Minibinder variants against a bacterial DUF3703 domain-containing protein

Target sequence: MGRPTPELRDLLRSHLVKARSAERAGDHAQTWVLLEDAHVLSQPWAVWHIRVHAAMLRVGLRRCDRREVVGQVVRLLVAGPGSLTGWYPVGNTGRASVSATLPMPVRADLADVLRRSGH

Starting binder sequence: EEEYIELAAKILREGFAKFSEEKKEEAEELIESIKTGDDFEVFFEFLYENGKGGALAAGAAVLGDMYSDFEELSNVLLEVLRQ

The predicted pose of the binder on its target:
């Protein structure tokens, strides 16, 4: 079980902080862009994968989005095993509106960061 | 929202009950040290490594997101640990 590089860990932390700031500013589109990018980056590491889903759950709760809340509860519970087994769908954004098993294209900048961390 | 906080607390309480006294003491020390997000990350990793299966880490992540004040978060976690 590997750990993210310091570069990736700092980027993940930065994404979560920026997503919270965007949420407080009412910029919901930016909130989700940041969380979705963070999800793509976090999937190989159980701790970070779980943290991103907890943030998605909070945003869903505060926006009263029942579909997102239900989807995030499920994803929160399976994130650890998914990361540990390596069976996570690469590039998945983590949104409840997206199938939990659907691999998706990874944007080049995210792919570069993941490759430098050994993925 | 309050229902999810209560569920997270229940998960943590049940997991803490399974800790050895040595691990409970270590957990208490880590929780009392939470002053920043970096401190919480250390505690979070401790829970993941010692909680088997990630459920404790998930509970802590929910609480960590719901309580933005680290002093308040630390107090809530201590209350849960000591039950």

All structures and binding effects described here are inferred by computation, and none has been observed experimentally.

Problem. The first variant carries Phe44Leu in binder helix 3 and Asp65Glu in helix 4. The starting design has no reliable bound model, so the old contacts are unknown. Would the variant outcompete it for the target?

Solution. Yes, by a large predicted margin, and it becomes the parent, the design on which further replacements are made. Leu44 rests against target Val47 and Arg51. Glu65 forms salt bridges with target Arg20 and Arg58 and lies against Ala54 and Ala55. Glutamate's longer reach and leucine's smaller bulk may both help, but their effects cannot be separated.

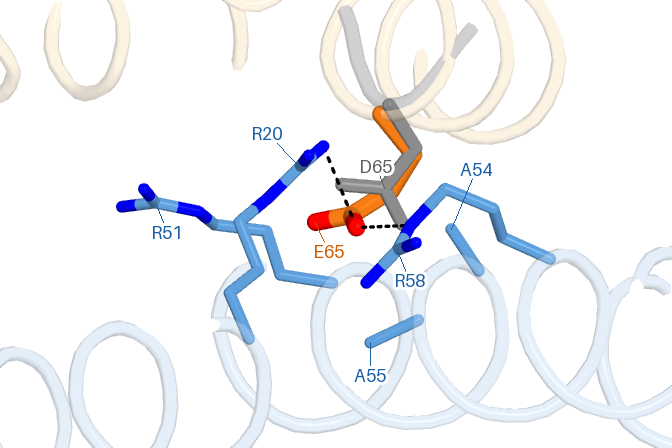
Asp65Glu near target Arg20, Ala54, Ala55 and Arg58, with the old side chain gray, the new one orange and target residues blue. Throughout, dashed lines are the polar contacts of just the one model drawn; only those that persist from model to model count as bonds in the text.

Problem. Binder Glu1 forms a salt bridge with target Arg62, while Ala58, in binder helix 4, grazes target Ile50 and Leu76. Does a variant with Glu1Trp and Ala58Met outperform the parent at binding?

Solution. No, it is predicted to underperform badly. No reliable complex emerges. Either larger side chain might crowd the interface, but neither can be singled out.

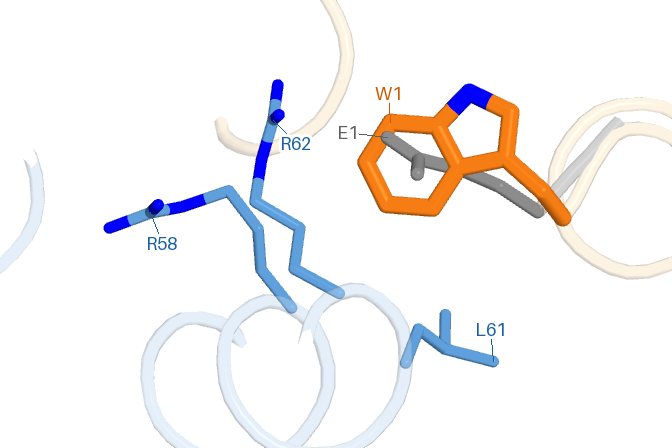
Glu1Trp beside target Arg58, Leu61 and Arg62.

Problem. Glu65Pro replaces the binder glutamate that pairs with target Arg20 and Arg58. Does this variant hold on to the target more tightly?

Solution. Seemingly not; its predicted grip loosens greatly, and its placement becomes uncertain. Proline has no charge and cannot donate a backbone hydrogen bond, so it probably distorts helix 4 as well as removing the salt bridges.

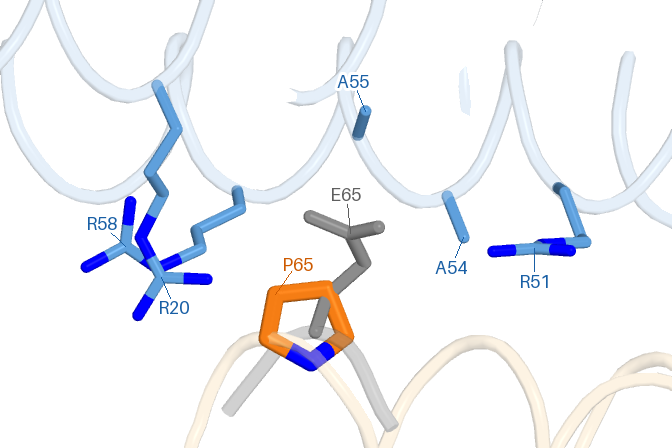
Glu65Pro with target Arg20, Ala54, Ala55 and Arg58.

Problem. In binder helix 3, Leu44 sits against target Val47 and Arg51, and Glu49 brushes target Met1. Would a variant with Leu44Ile and Glu49Gln outcompete the parent?

Solution. No, it is expected to lose heavily. Ile44 keeps the same partners, Gln49 makes no lasting contact, and binder Val62 loses its packing against target Leu57. Isoleucine branches close to the backbone and might shift the helices, or the lost charge might matter, but the contacts do not fully explain so large a drop.

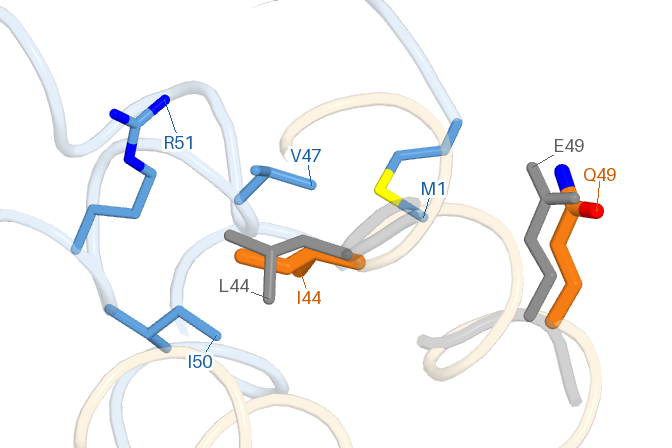
Leu44Ile and Glu49Gln with target Met1, Val47, Ile50 and Arg51.

Problem. Glu41, in binder helix 3, makes salt bridges to target Arg9 and Arg13 and lies against Trp48, to which it also hydrogen-bonds. Does the Glu41Gln variant outperform the parent?

Solution. No, they are predicted to perform alike, and the parent stays. Gln41 still lies against target Trp48 and now hydrogen-bonds to Arg51. Binder Glu45 gains contact with target Val47, while binder Glu65 trades its salt bridge to target Arg58 for a backbone hydrogen bond. The gains plausibly offset the losses.

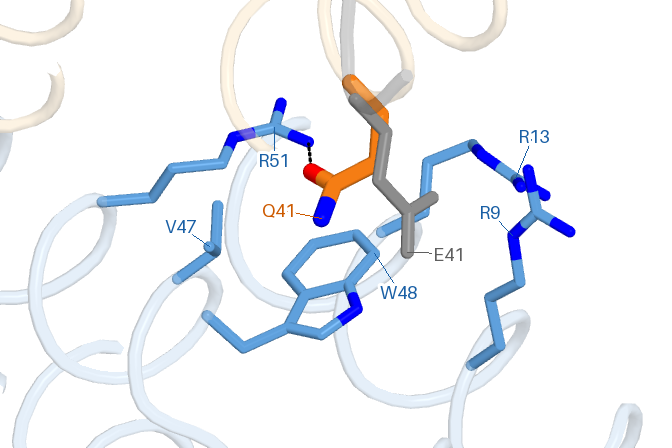
Glu41Gln among target Arg9, Arg13, Trp48 and Arg51.

Problem. Gly37, in binder helix 3, makes only glancing contact with target Arg51. Does the Gly37Asp variant hold on more tightly?

Solution. Seemingly yes; its predicted grip is far tighter, and it becomes the parent. Asp37 forms salt bridges with target Arg13 and Arg51, and binder Glu41 gains one with target Arg3. The likely reason is that a short acidic side chain now sits between positive charges where glycine offers nothing.

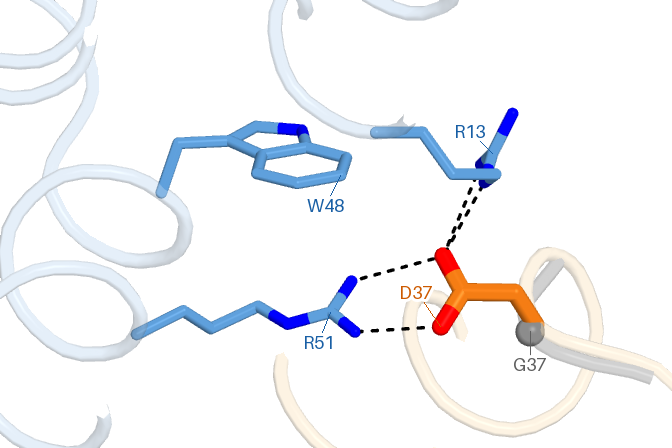
Gly37Asp with target Arg13, Trp48 and Arg51.

Problem. Binder Asp37 links target Arg13 and Arg51, and Val62, in binder helix 4, leans on target Leu57. Would a variant with Asp37Tyr and Val62Pro outcompete the parent?

Solution. No, it would lose by a wide computed margin. It has no dependable bound arrangement. Removing the charge and putting proline inside a helix could each contribute.

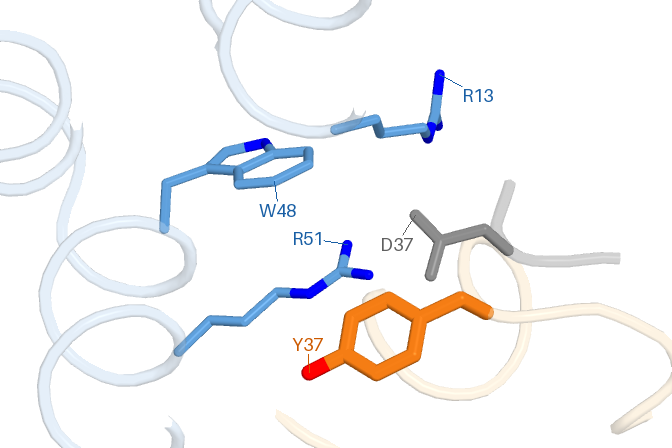
Asp37Tyr beside target Arg13, Trp48 and Arg51.

Problem. Ala55, in binder helix 4, has no consistent contact with the target. Does the Ala55Lys variant outperform the parent?

Solution. No, their predicted binding is similar, and the replacement is not kept. Lys55 just reaches target Leu77, whose hydrophobic side chain presumably offers little to a charged group.

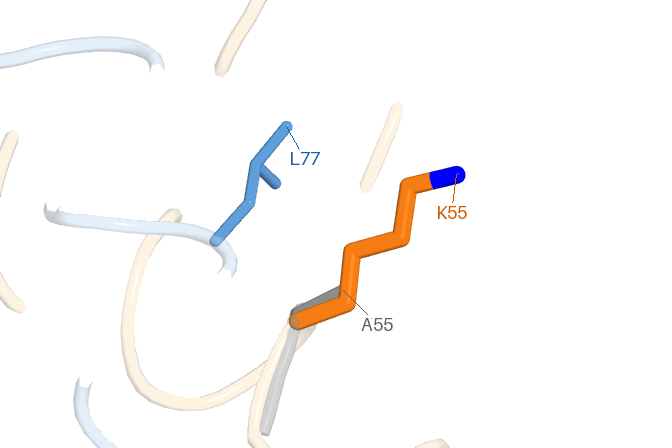
Ala55Lys near target Leu77.

Problem. Tyr4, in binder helix 1, covers target Leu61, Val69 and Val73, while binder Asp37 pairs with target Arg13 and Arg51. Does a variant with Tyr4Met and Asp37Tyr hold on more tightly?

Solution. Seemingly not; its modelled grip loosens sharply. Met4 meets target Leu57, Leu61 and Val73, and Tyr37 spreads over target Arg13, Leu16, Val17 and Arg51. The salt bridges at position 37 vanish, as do those from binder Glu1 to target Arg62 and from binder Glu41 to target Arg3 and Arg13. New packing apparently cannot repay the lost charge pairing, though either replacement may contribute.

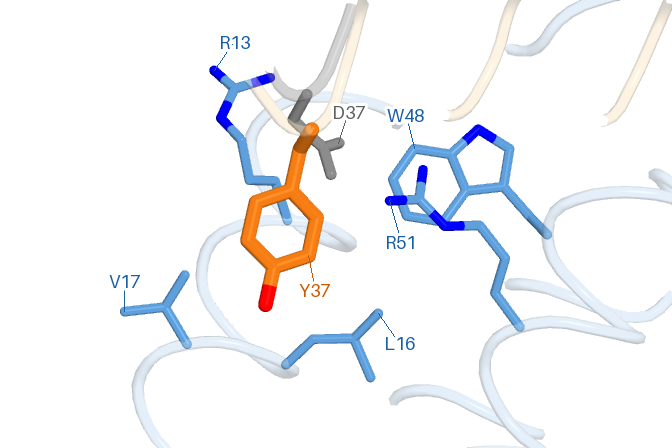
Asp37Tyr with target Arg13, Leu16, Val17 and Arg51.

Problem. Glu29, in binder helix 2, lies away from the target. Would the Glu29Arg variant outcompete the parent?

Solution. Plausibly not; the predictions are evenly matched, so the parent remains. Arg29 also finds no partner, and binder Glu45 loses contact with target Met1. The charge reversal is probably too distant to matter much.

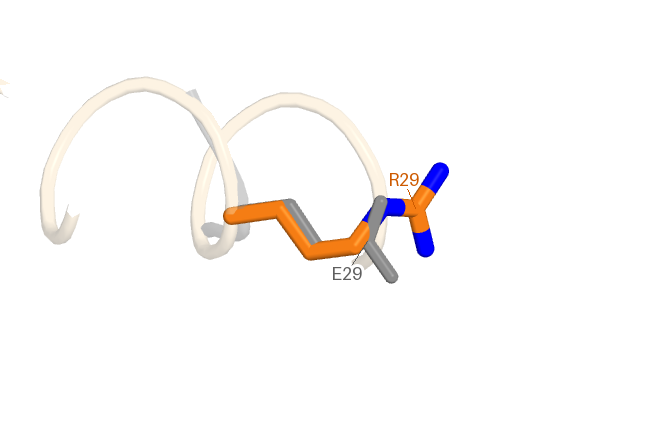
Glu29Arg, with no target residue close enough to be drawn.

Problem. In binder helix 1, Leu7 has no stable target contact, while Tyr4 rests on target Leu61, Val69 and Val73. Does a variant with Tyr4Ile and Leu7Glu outperform the parent?

Solution. No, it underperforms in the prediction. Ile4 reaches only target Leu61, and Glu7 stays out of contact. Poorer coverage of the hydrophobic patch is a likely cause, although exchanging leucine for a charged residue could also unsettle the binder's fold.

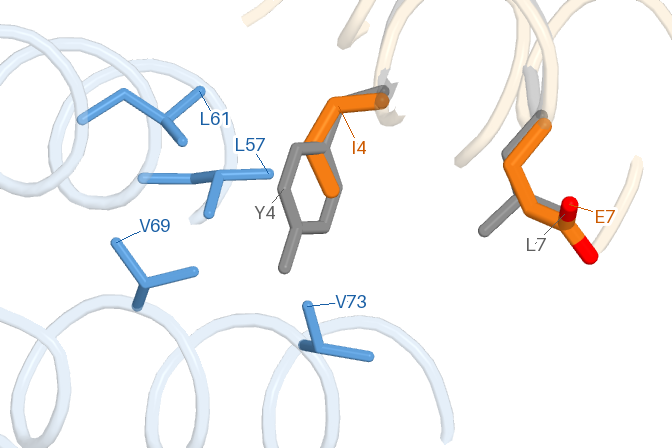
Tyr4Ile and Leu7Glu with target Leu57, Leu61, Val69 and Val73.

Problem. Binder Asp37 pairs with target Arg13 and Arg51, and Ser68, in a binder loop, skims target Arg20. Does a variant with Asp37Tyr and Ser68Gln hold on more tightly?

Solution. Seemingly not; its computed grip loosens. Tyr37 lies against target Arg13, Leu16 and Val17 without salt bridges, and Gln68 only brushes target Arg20, Arg24 and Arg58. Binder Glu41 again loses its pairing with target Arg3 and Arg13. Every variant containing Tyr37 fares worse, which suggests a preference for aspartate, although tyrosine is never tested alone.

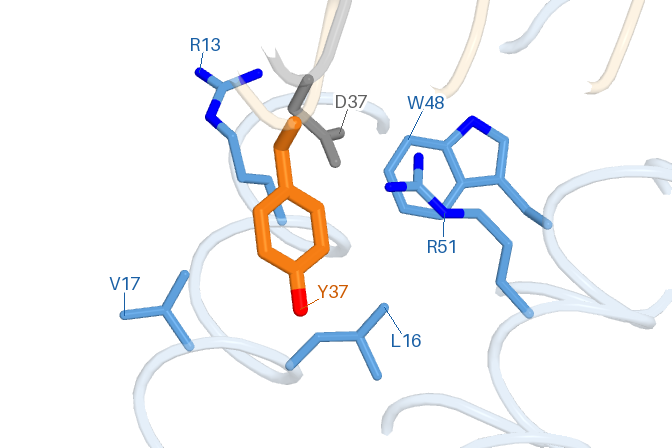
Asp37Tyr among target Arg13, Leu16, Val17, Trp48 and Arg51.

Problem. Asp38, in binder helix 3, forms salt bridges with target Arg9 and Arg13, and binder Ala58 sits against target Leu76. Would a variant with Asp38Ser and Ala58Asn outcompete the parent?

Solution. Plausibly not; they look evenly matched in the model, and neither replacement is kept. Ser38 scarcely reaches those arginines, and binder Glu41 loses its salt bridge to target Arg3. Asn58 keeps the contact with target Leu76 and adds a hydrogen bond to its backbone. A loss and a gain may cancel, or both may be minor.

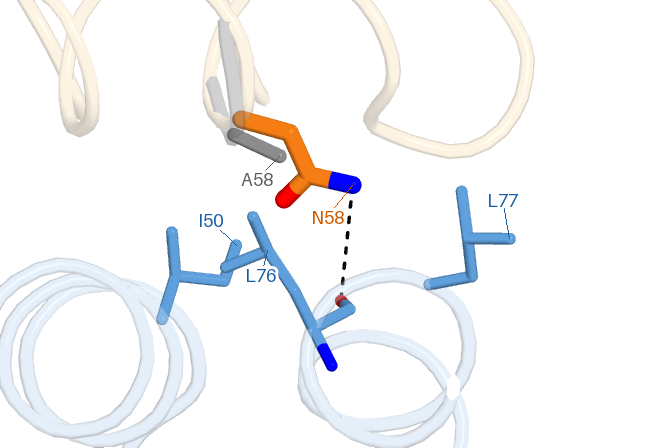
Ala58Asn near target Ile50, Leu76 and Leu77.

Problem. Binder Glu65 lies across target Ala54 and Ala55 and pairs with target Arg20 and Arg58. Does the Glu65Leu variant outperform the parent?

Solution. No, it is expected to underperform. Leu65 retains the alanine contacts and makes a backbone hydrogen bond with target Arg58, but the salt bridges are gone. Since leucine suits a helix well, the missing charge is the likely cause.

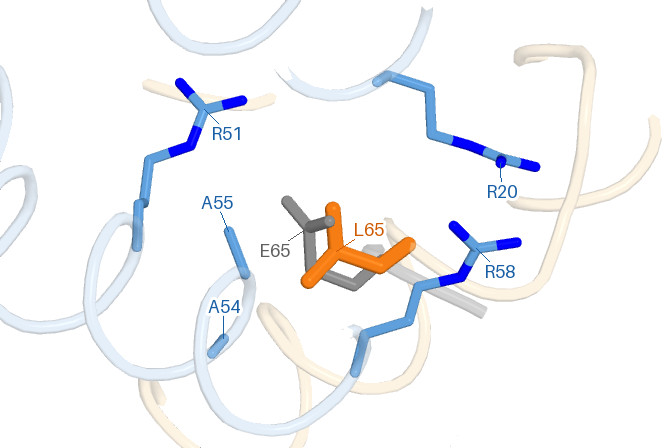
Glu65Leu with target Arg20, Ala54, Ala55 and Arg58.

Problem. Glu1, at the binder's amino terminus, forms a salt bridge with target Arg62. Does the Glu1Met variant hold on more tightly?

Solution. Seemingly yes; its predicted grip tightens, and it becomes the parent. Binder Met1 settles against target Leu61 and Arg62. It probably extends the hydrophobic contact made by binder Tyr4, which may be worth more than an exposed salt bridge at a flexible chain end.

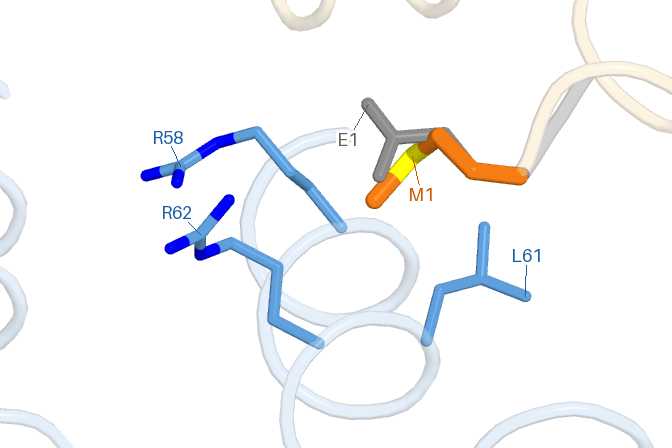
Glu1Met beside target Arg58, Leu61 and Arg62.

Problem. The binder's loop residue Ser68 lightly touches target Arg20. Would the Ser68Asp variant outcompete the parent?

Solution. Plausibly not; their computed binding is about equal, and serine stays. Asp68 forms salt bridges with target Arg20 and Arg24, so the contacts alone do not explain the result. The cost of shedding water and ordering a loop may absorb the benefit.

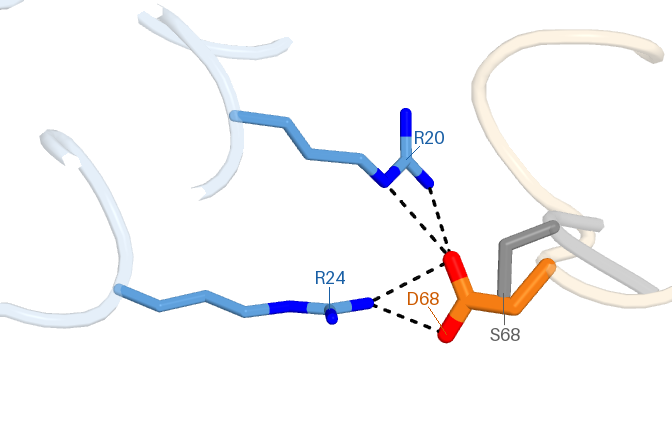
Ser68Asp near target Arg20 and Arg24.

Problem. In the current parent, binder Glu41 pairs with target Arg3 as well as Arg9 and Arg13, and still contacts Trp48. Does the Glu41Gln variant outperform this parent?

Solution. No, they are again predicted to perform alike, and glutamate stays. Gln41 rests on target Trp48 and hydrogen-bonds to Arg51. Binder Asp38 loses its salt bridge to target Arg9, and binder Glu45 shifts its packing from target Arg3 to Val47. A polar side chain of this length seems sufficient, with or without charge.

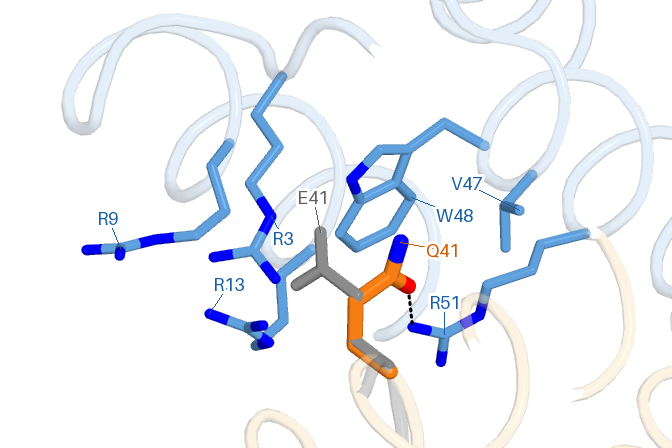
Glu41Gln among target Arg3, Arg9, Arg13, Trp48 and Arg51.

The best design carries Glu1Met, Gly37Asp, Phe44Leu and Asp65Glu. It has a confidently modelled interface and is predicted to bind far better than the start.

Final binder sequence: MEEYIELAAKILREGFAKFSEEKKEEAEELIESIKTDDDFEVFLEFLYENGKGGALAAGAAVLGEMYSDFEELSNVLLEVLRQ

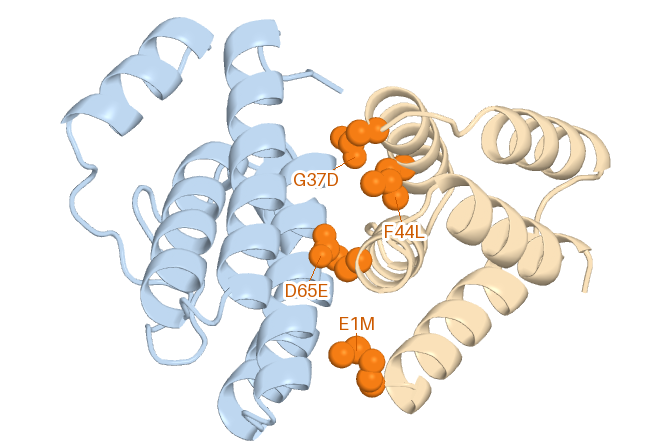
The whole final complex, with the target pale blue, the binder pale orange and the side chains that differ from the start as orange spheres.

The predictions favor a binder that meets this target's arginines with well-placed acids and covers the hydrophobic surface beside them. The best-supported acids are binder Asp37, between target Arg13 and Arg51, and binder Glu65, between target Arg20 and Arg58. Binder position 41 accepts glutamate or glutamine against target Trp48, while an added acid at binder position 68 brings no clear gain.

For packing, the predictions favor binder Met1 against target Leu61 and Arg62. They also point to binder Tyr4 on target Leu61 and Val69, and binder Leu44 on target Val47 and Arg51, though that evidence comes from paired replacements. Binder Tyr48, Ala58 and Val62 add modelled contacts with target Ile50, Leu76 and Leu57, respectively. The predictions argue against proline in helix 4 and against trading the acids at binder positions 37 and 65 for hydrophobic or aromatic side chains.